The target is the bacterial addiction module toxin RelE: MAFQVELHPEAVRDFDALDGSVQKEVAKKIDALSENPFLGKPLGNKLGMDLTGFFKLYAARKKYRIVYRLLKDRLEVVEIIGIGKREKEKIYKLIVRRLQDLNNTL

The starting binder is a 71-residue minibinder: SSEAEKALATRQGRRHLASLAWAISAARRKGFSREEFANVADEFEEYQAAFERFLRTGDVDRFFRWFDSHN

A model of the two together, with the target as the first chain:
Amino acid sequence: MAFQVELHPEAVRDFDALDGSVQKEVAKKIDALSENPFLGKPLGNKLGMDLTGFFKLYAARKKYRIVYRLLKDRLEVVEIIGIGKREKEKIYKLIVRRLQDLNNTL
Amino acid sequence: SSEAEKALATRQGRRHLASLAWAISAARRKGFSREEFANVADEFEEYQAAFERFLRTGDVDRFFRWFDSHN
């Protein structure tokens, strides 16, 4: 059964900013997530940042990460929170910031 | 396994284990094979090995010290 993929508004901007060839590779991985969202690796705690419930999936020859979660109240929905270069913990700090903004939104 | 035992001693580690168990349950309900959720299952098995070591050794005091420190 296919999963519905929803992108956080900032993740749409991440995707749109990618070079065309990278964007195509990321799109392939997003399509793969719609078929199987358990492809990614669970994140848990990353240097004091609680990313429990989130996953990462590498894209474009492991140069990029897609960070996402399964929505528990809508099990057939995959929410992509961010897409970015594999640069240590940068993407995770960005994700935590975006999640804080979500909690402050009505 | 030693890192898995340390993680089980923390509230965050227990939340992580619960999240892995939820994901495995969800994958099985959707009909995925173990190979299709191997990344989740493999990480869960590291925690399972730590629990199985407890069952083999019977170190109840270590388990309850962990439980009492987090409740």

The site on RelE consists mostly of loops. The target stretch from N36 to L47 offers the nonpolar side chains of F38 and P42, accessible backbone groups, and polar residues such as N45 and K46. Target F3 and L70 add nonpolar surface, while D50, K72 and E76 supply charges.

In the binder's first helix, Q12 hydrogen bonds to target N45, and R15 and K30 form salt bridges with target D50 and E76, respectively. Binder L20 lies against target P42, W22 against target L70 and K72, and A27 against target F38. A loop carrying F32 leads into the second helix, which runs along the target from N36 to P42.

All structures and effects described here are computed, and none has been measured in a laboratory. Each candidate is made from the best design so far, called the reference, and compared with it. Changes always refer to binder residues.

The first candidate carries F32I and is predicted to bind much more weakly than the starting design. In the reference, F32 rests against target F3, N36 and F38. Isoleucine is also hydrophobic, but its short, branched side chain probably cannot replace a flat ring among these neighbours. The model finds no reliable placement for the candidate, and F32 stays.

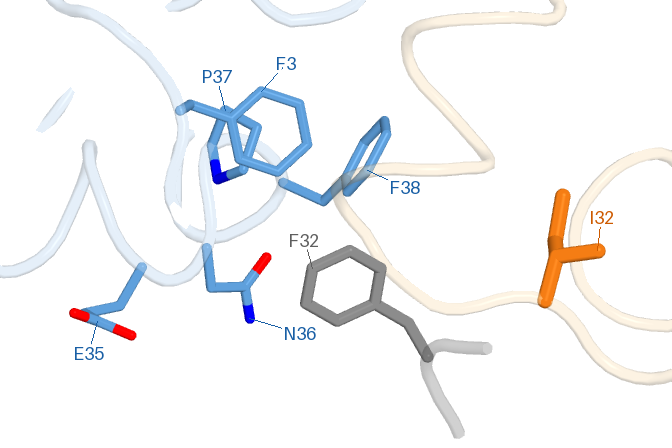
F32I laid onto the reference pose near target F3, N36 and F38, with the old side chain gray, the new one orange and target residues blue. Here and below, any dashes link polar atoms that lie close in one sampled model; only those that persist from model to model count as bonds in the text.

Combining R15Y with A23I is expected to reduce affinity sharply. Tyrosine lacks the positive charge that pairs R15 with target D50, and isoleucine adds bulk where A23 only grazes target F38 and F55. Lost attraction or crowding could be responsible, but the bound arrangement is uncertain and the effects cannot be separated.

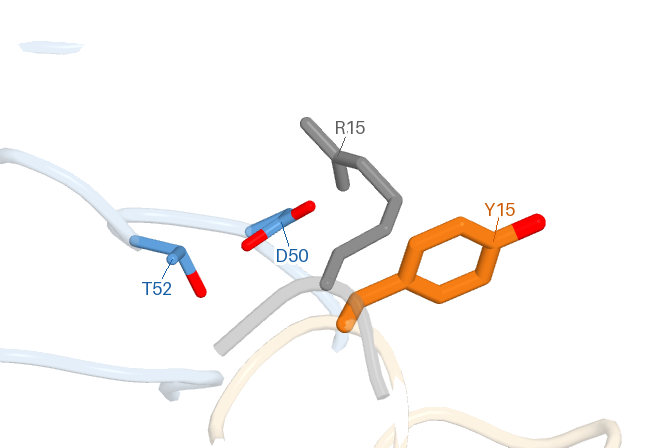
R15Y beside target D50 and T52.

The pair A27Y and F32L is predicted to be severely damaging. Both original residues touch target F38, so this candidate puts a large ring in place of a methyl group while removing the ring already alongside. No dependable complex emerges to show which change matters more.

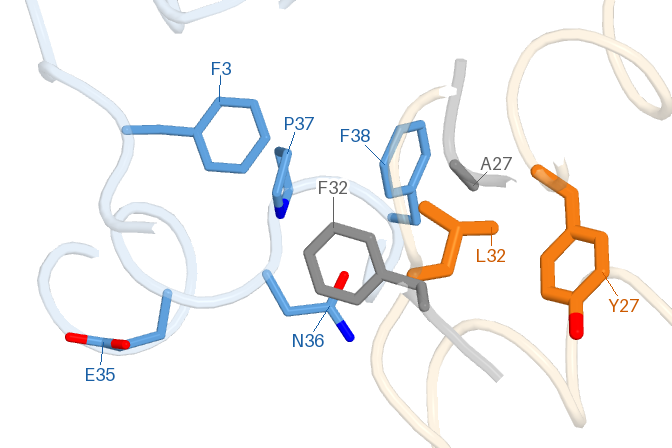
A27Y and F32L laid onto the reference pose near target F3, N36 and F38.

With A27I alone, the candidate is far less likely to bind, by the model. The methyl group of A27 already reaches target F38, and the isoleucine variant cannot be placed with confidence. A reasonable inference is that the helix lies too close to the target here to admit a larger side chain.

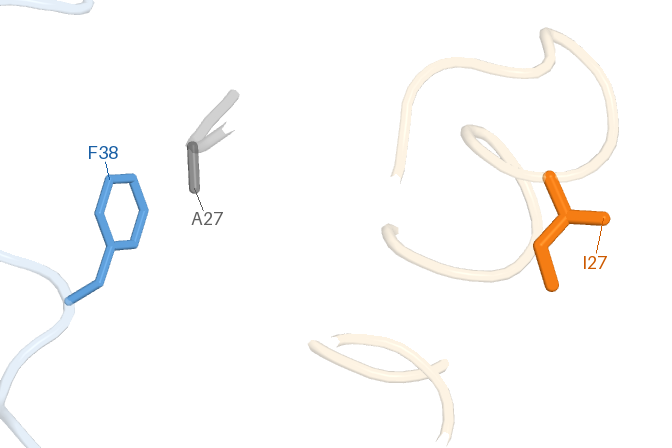
A27I superimposed on the reference pose beside target F38.

One position earlier, A26L is expected to enhance affinity. A26 only brushes target F38, whereas leucine reaches far enough to pack against the ring, presumably burying more nonpolar surface. Consecutive helical residues point about 100 degrees apart, which helps explain how position 26 can accept bulk when position 27 does not. This candidate becomes the reference.

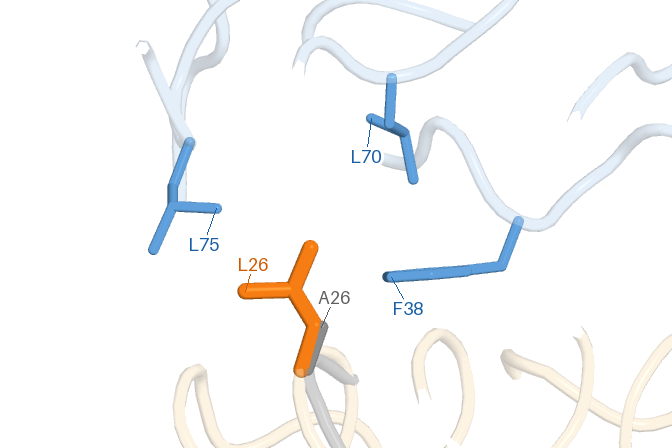
A26L with target F38, L70 and L75.

On this background, F32W underperforms in silico by a wide margin. Tryptophan still meets target F3, N36 and F38, but exchanges the contact with target M1 for one with P37. Elsewhere, binder A23 settles against target F38 and binder K30 against target F3. These contacts do not explain so large a loss, although the bigger ring may fit less well. The reference keeps F32.

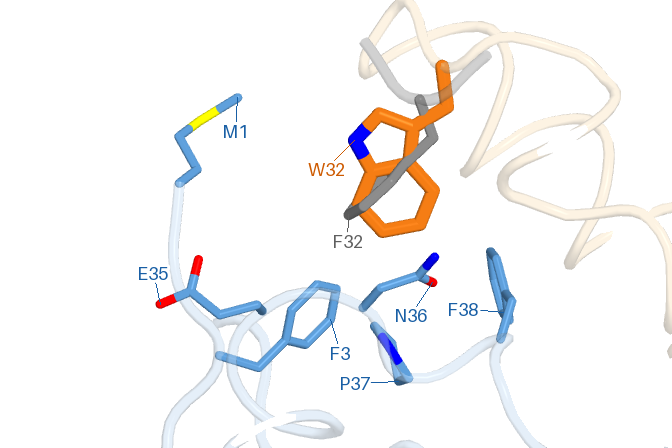
F32W among target M1, F3, N36, P37 and F38.

A candidate with L20V and F32I is predicted to bind far more weakly. V20 preserves the contact with target P42. I32, however, holds only target F38 and gives up M1, F3 and N36, while binder V40 parts from target F55. Since F32I was damaging alone, it is the likelier cause, and the effect of L20V remains unknown.

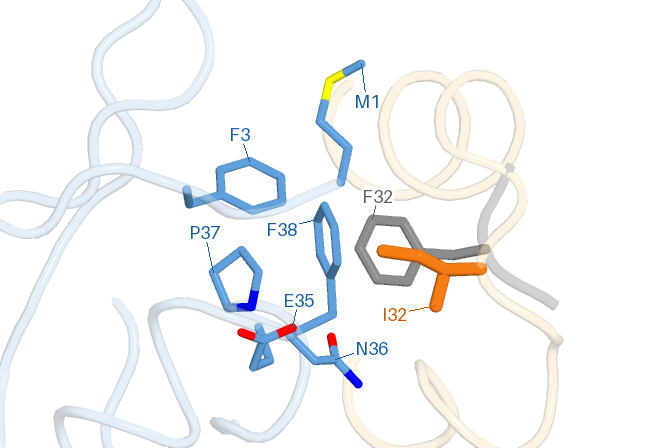
F32I with target M1, F3, N36 and F38.

The charge reversals R15E and E36R together are expected to reduce affinity greatly. In the reference, R15 pairs with target D50 and leans on target T52, so a glutamate there would probably be repelled. Binder E36 bonds to target N36 through its backbone, which arginine could in principle also do. Position 15 is thus the easier explanation, but there is no trustworthy pose or single change to confirm it.

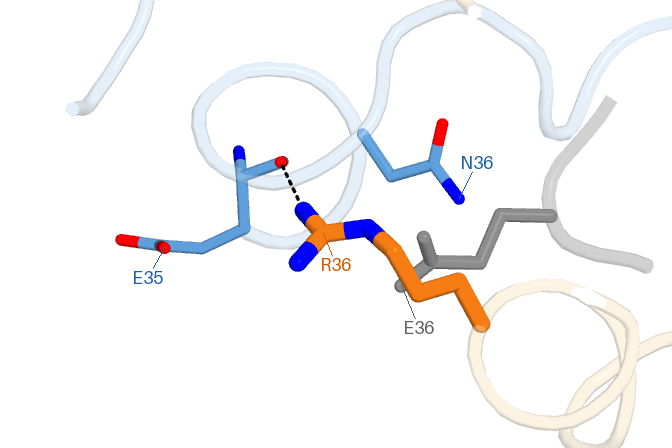
E36R near target E35 and N36.

Next come Q12T and F67E, a pair predicted to be advantageous. T12 keeps the hydrogen bond to target N45 but loses the glutamine's contact with target D50. In the third helix, F67 had no lasting contact with the target, whereas E67 lies against target N45 and hydrogen bonds to it. A carboxylate is a natural acceptor for an asparagine amide.

The binder's C-terminal end also engages. The backbone of D68 bonds to target K46, and N71 bonds to the backbone of target N45 while resting on target K46. Binder V40 loses contact with target F55. The pattern suggests that recruiting the third helix helps, though neither change is tested alone. Both pass into the new reference.

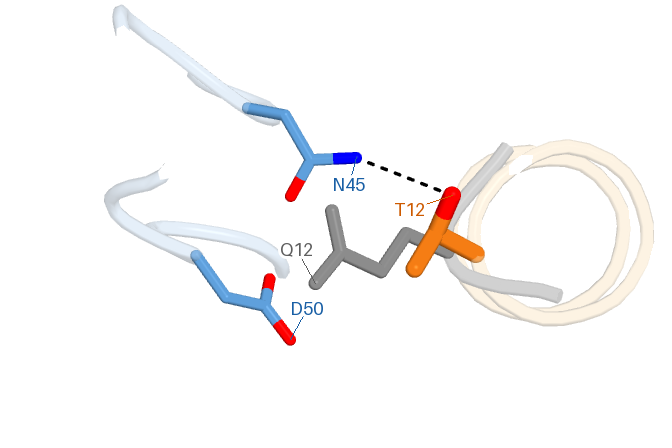
Q12T beside target N45 and D50.

Introducing F32M and N39F makes binding much less likely, by the model, and leaves the complex poorly defined. Methionine replaces the ring that meets target M1, F3, N36 and F38 with a flexible chain. At position 39, phenylalanine cannot reproduce the asparagine's hydrogen bond to the backbone of target L39, and it may crowd target G40 and K41. Either change could account for the result, and neither is kept.

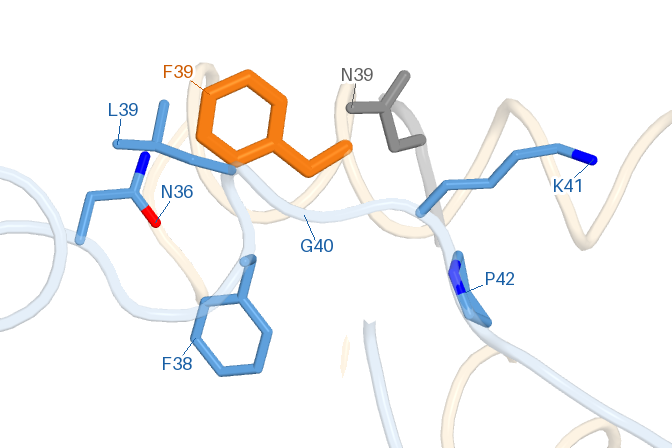
N39F laid onto the reference pose near target L39, G40 and K41.

S19D is predicted to be tolerated, with no clear gain or loss. Serine makes only glancing contact with target T52 and G53. Aspartate packs against target T52, accepts a hydrogen bond from the backbone of G53 and forms a salt bridge with K72. The cost of stripping water from a charged group may offset these interactions, so added contacts need not mean a better design. The reference retains S19.

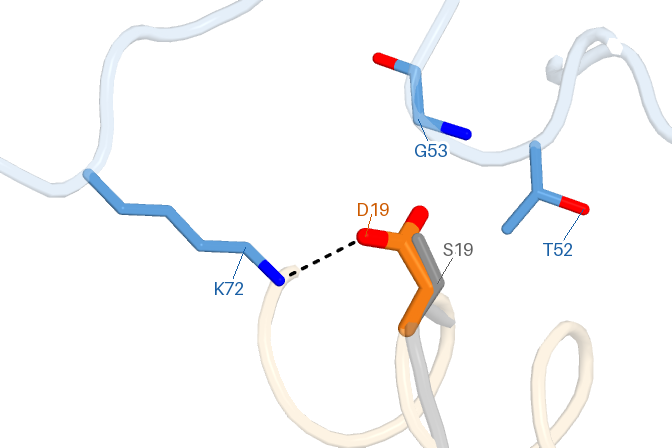
S19D with target T52, G53 and K72.

K30M leaves the expected affinity about the same. Methionine gives up the salt bridge with target E76 but still lies against that residue, and it also reaches target F3. Farther away, the hydrogen bond from binder E67 shifts to the backbone of target N45, binder T12 loses its bond to N45, and binder N71 no longer rests on target K46. New nonpolar contact may compensate for the lost charge pair. The change is not carried forward.

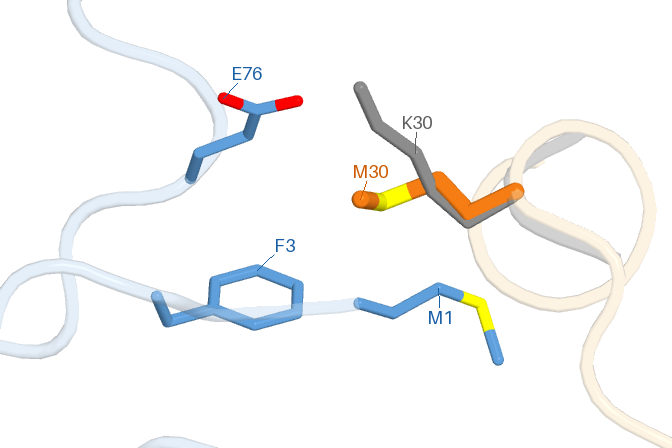
K30M near target M1, F3 and E76.

With A27W, the candidate is predicted to bind much more weakly. The largest side chain now occupies a position where alanine already touches target F38, and no convincing bound arrangement is found. As with isoleucine, lack of room is the likely reason.

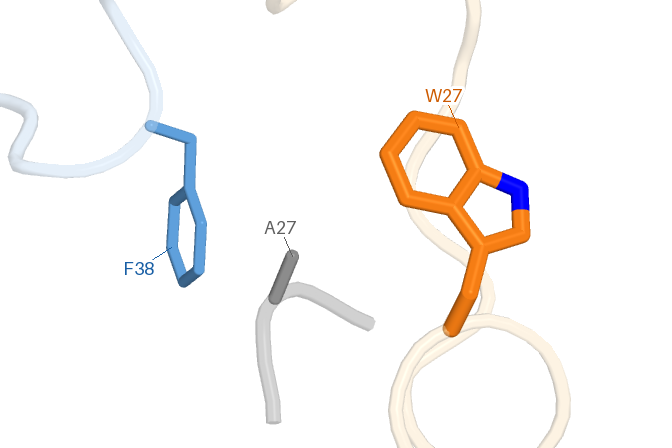
A27W laid onto the reference pose next to target F38.

F32S is predicted to be highly damaging. Serine is small and polar, and could hardly cover the surface that phenylalanine meets on target M1, F3, N36 and F38. Its own contacts cannot be assigned reliably. Taken with the isoleucine and tryptophan results, this suggests that the position depends on the particular size and shape of phenylalanine.

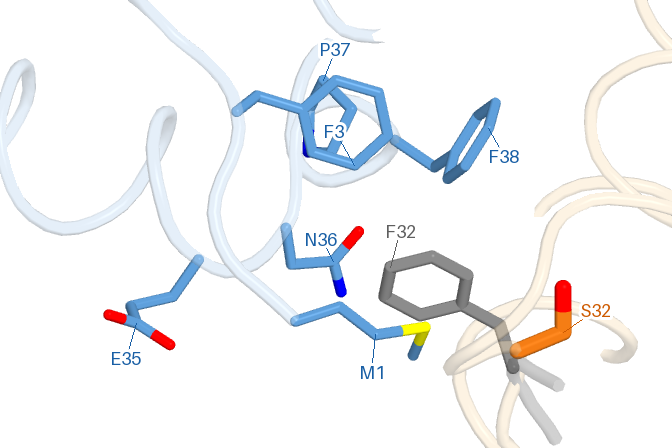
F32S superimposed on the reference pose among target M1, F3, N36 and F38.

The candidate combining A27L and F37E strongly underperforms in silico and has no well-defined pose. Both original residues contact target F38. Leucine probably crowds the close approach at position 27, while glutamate at position 37 would put a charge against a nonpolar ring. Their separate contributions are unknown.

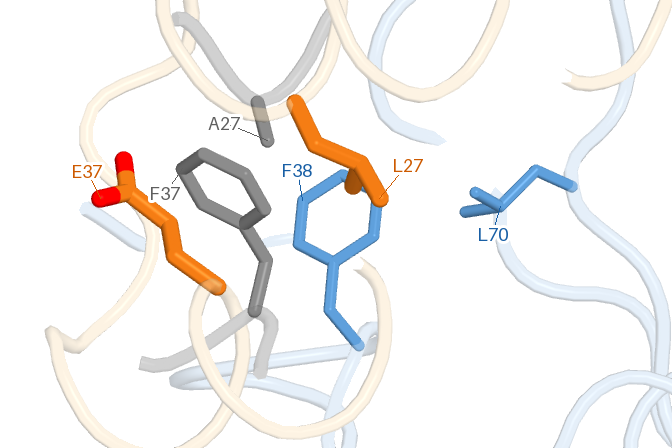
A27L and F37E laid onto the reference pose with target F38 and L70.

In the third helix, F64R is predicted to make the binder bind more tightly. F64 has no consistent contact with the target, and arginine only skims target N45. Elsewhere, binder H16 gains a hydrogen bond to target T52, while binder T12 loses its bond to target N45 and binder N71 its packing against target K46. These contacts do not clearly explain the gain, though a polar side chain may suit this edge of the interface better. The candidate becomes the reference.

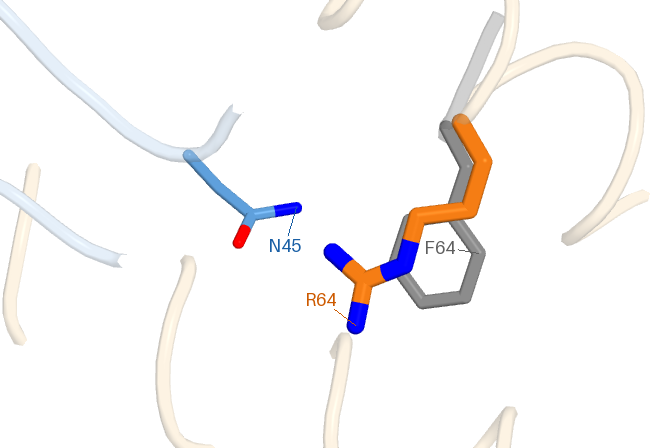
F64R beside target N45.

Together, L26V and A27R are expected to reduce affinity steeply. Valine shortens the side chain that reaches target F38 from position 26, and it is less favourable in a helix than leucine. Arginine brings both bulk and charge to position 27. The model cannot settle on a complex, and although the result agrees with the other enlargements of A27, either change may contribute.

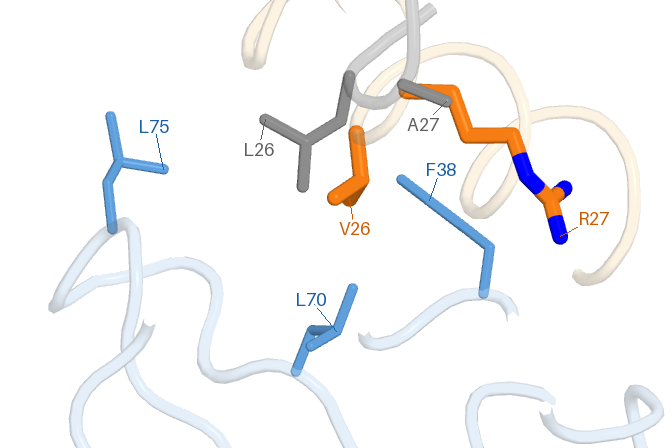
L26V and A27R with target F38, L70 and L75.

A27G performs about as well as the reference in silico. Without the methyl group, contact with target F38 becomes marginal, while binder N39 gains packing and a hydrogen bond at the backbone of target G40, and binder V40 meets target F55. Smallness therefore seems to matter more at position 27 than the alanine's own contact. A27 is retained.

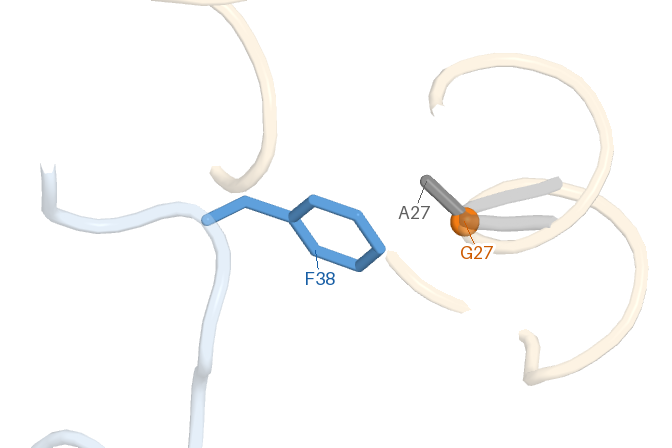
A27G next to target F38.

F37W is predicted to be tolerated, without a clear advantage. Tryptophan lies against target F38 as phenylalanine does, and contacts appear between binder H16 and target G44 and between binder N71 and target K46. Position 37 apparently accommodates the larger ring better than position 32 does. The reference is unchanged.

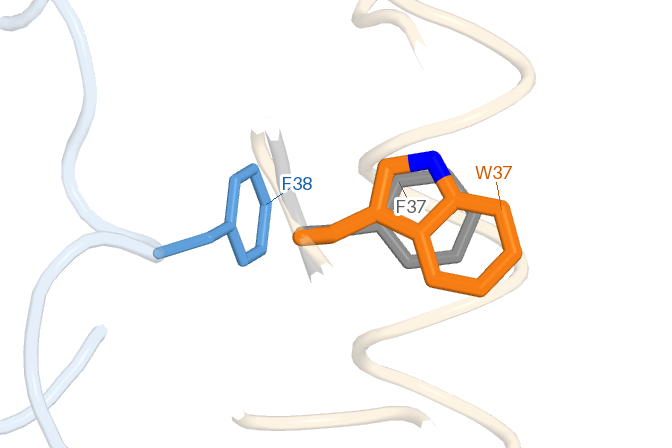
F37W beside target F38.

The best design overall carries Q12T, A26L, F64R and F67E. Its interface is modelled with confidence, and it is predicted to bind far more tightly than the starting design.

Its sequence is: SSEAEKALATRTGRRHLASLAWAISLARRKGFSREEFANVADEFEEYQAAFERFLRTGDVDRFRRWEDSHN

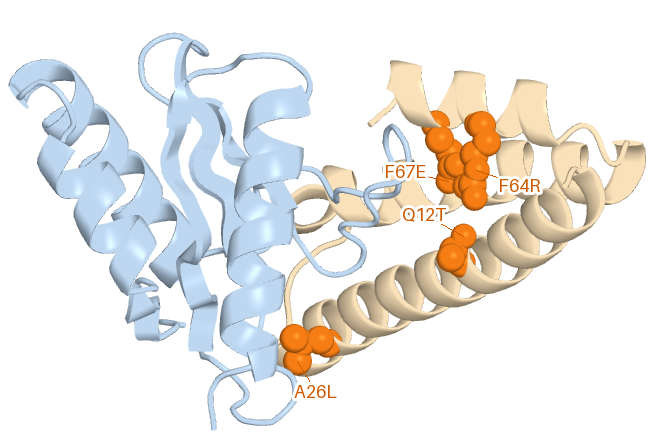
The whole final complex, with the target pale blue, the binder pale orange and the side chains that differ from the start shown as orange spheres.

The predictions favour a binder that fits closely around target F38. This calls for phenylalanine at position 32, leucine rather than alanine at 26, a very small residue such as alanine or glycine at 27, and probably an aromatic ring at 37, where phenylalanine and tryptophan both serve. Binder L20, W22 and V40 extend the nonpolar contact toward target P42 and L70, although their individual importance is not established.

Around this core, the favoured design keeps R15 opposite target D50 and N39 bonded to the target backbone, both replaced only in paired changes. It also has a more polar third helix near target N45, with R64 and with E67, the latter introduced alongside T12. Positions 19 and 30 are more permissive, since adding a salt bridge at one or removing it at the other makes little predicted difference. The clearest things to avoid are bulk at position 27 and replacement of F32, even by another hydrophobic residue. On weaker evidence, the predictions also disfavour negative charge at positions 15 and 37.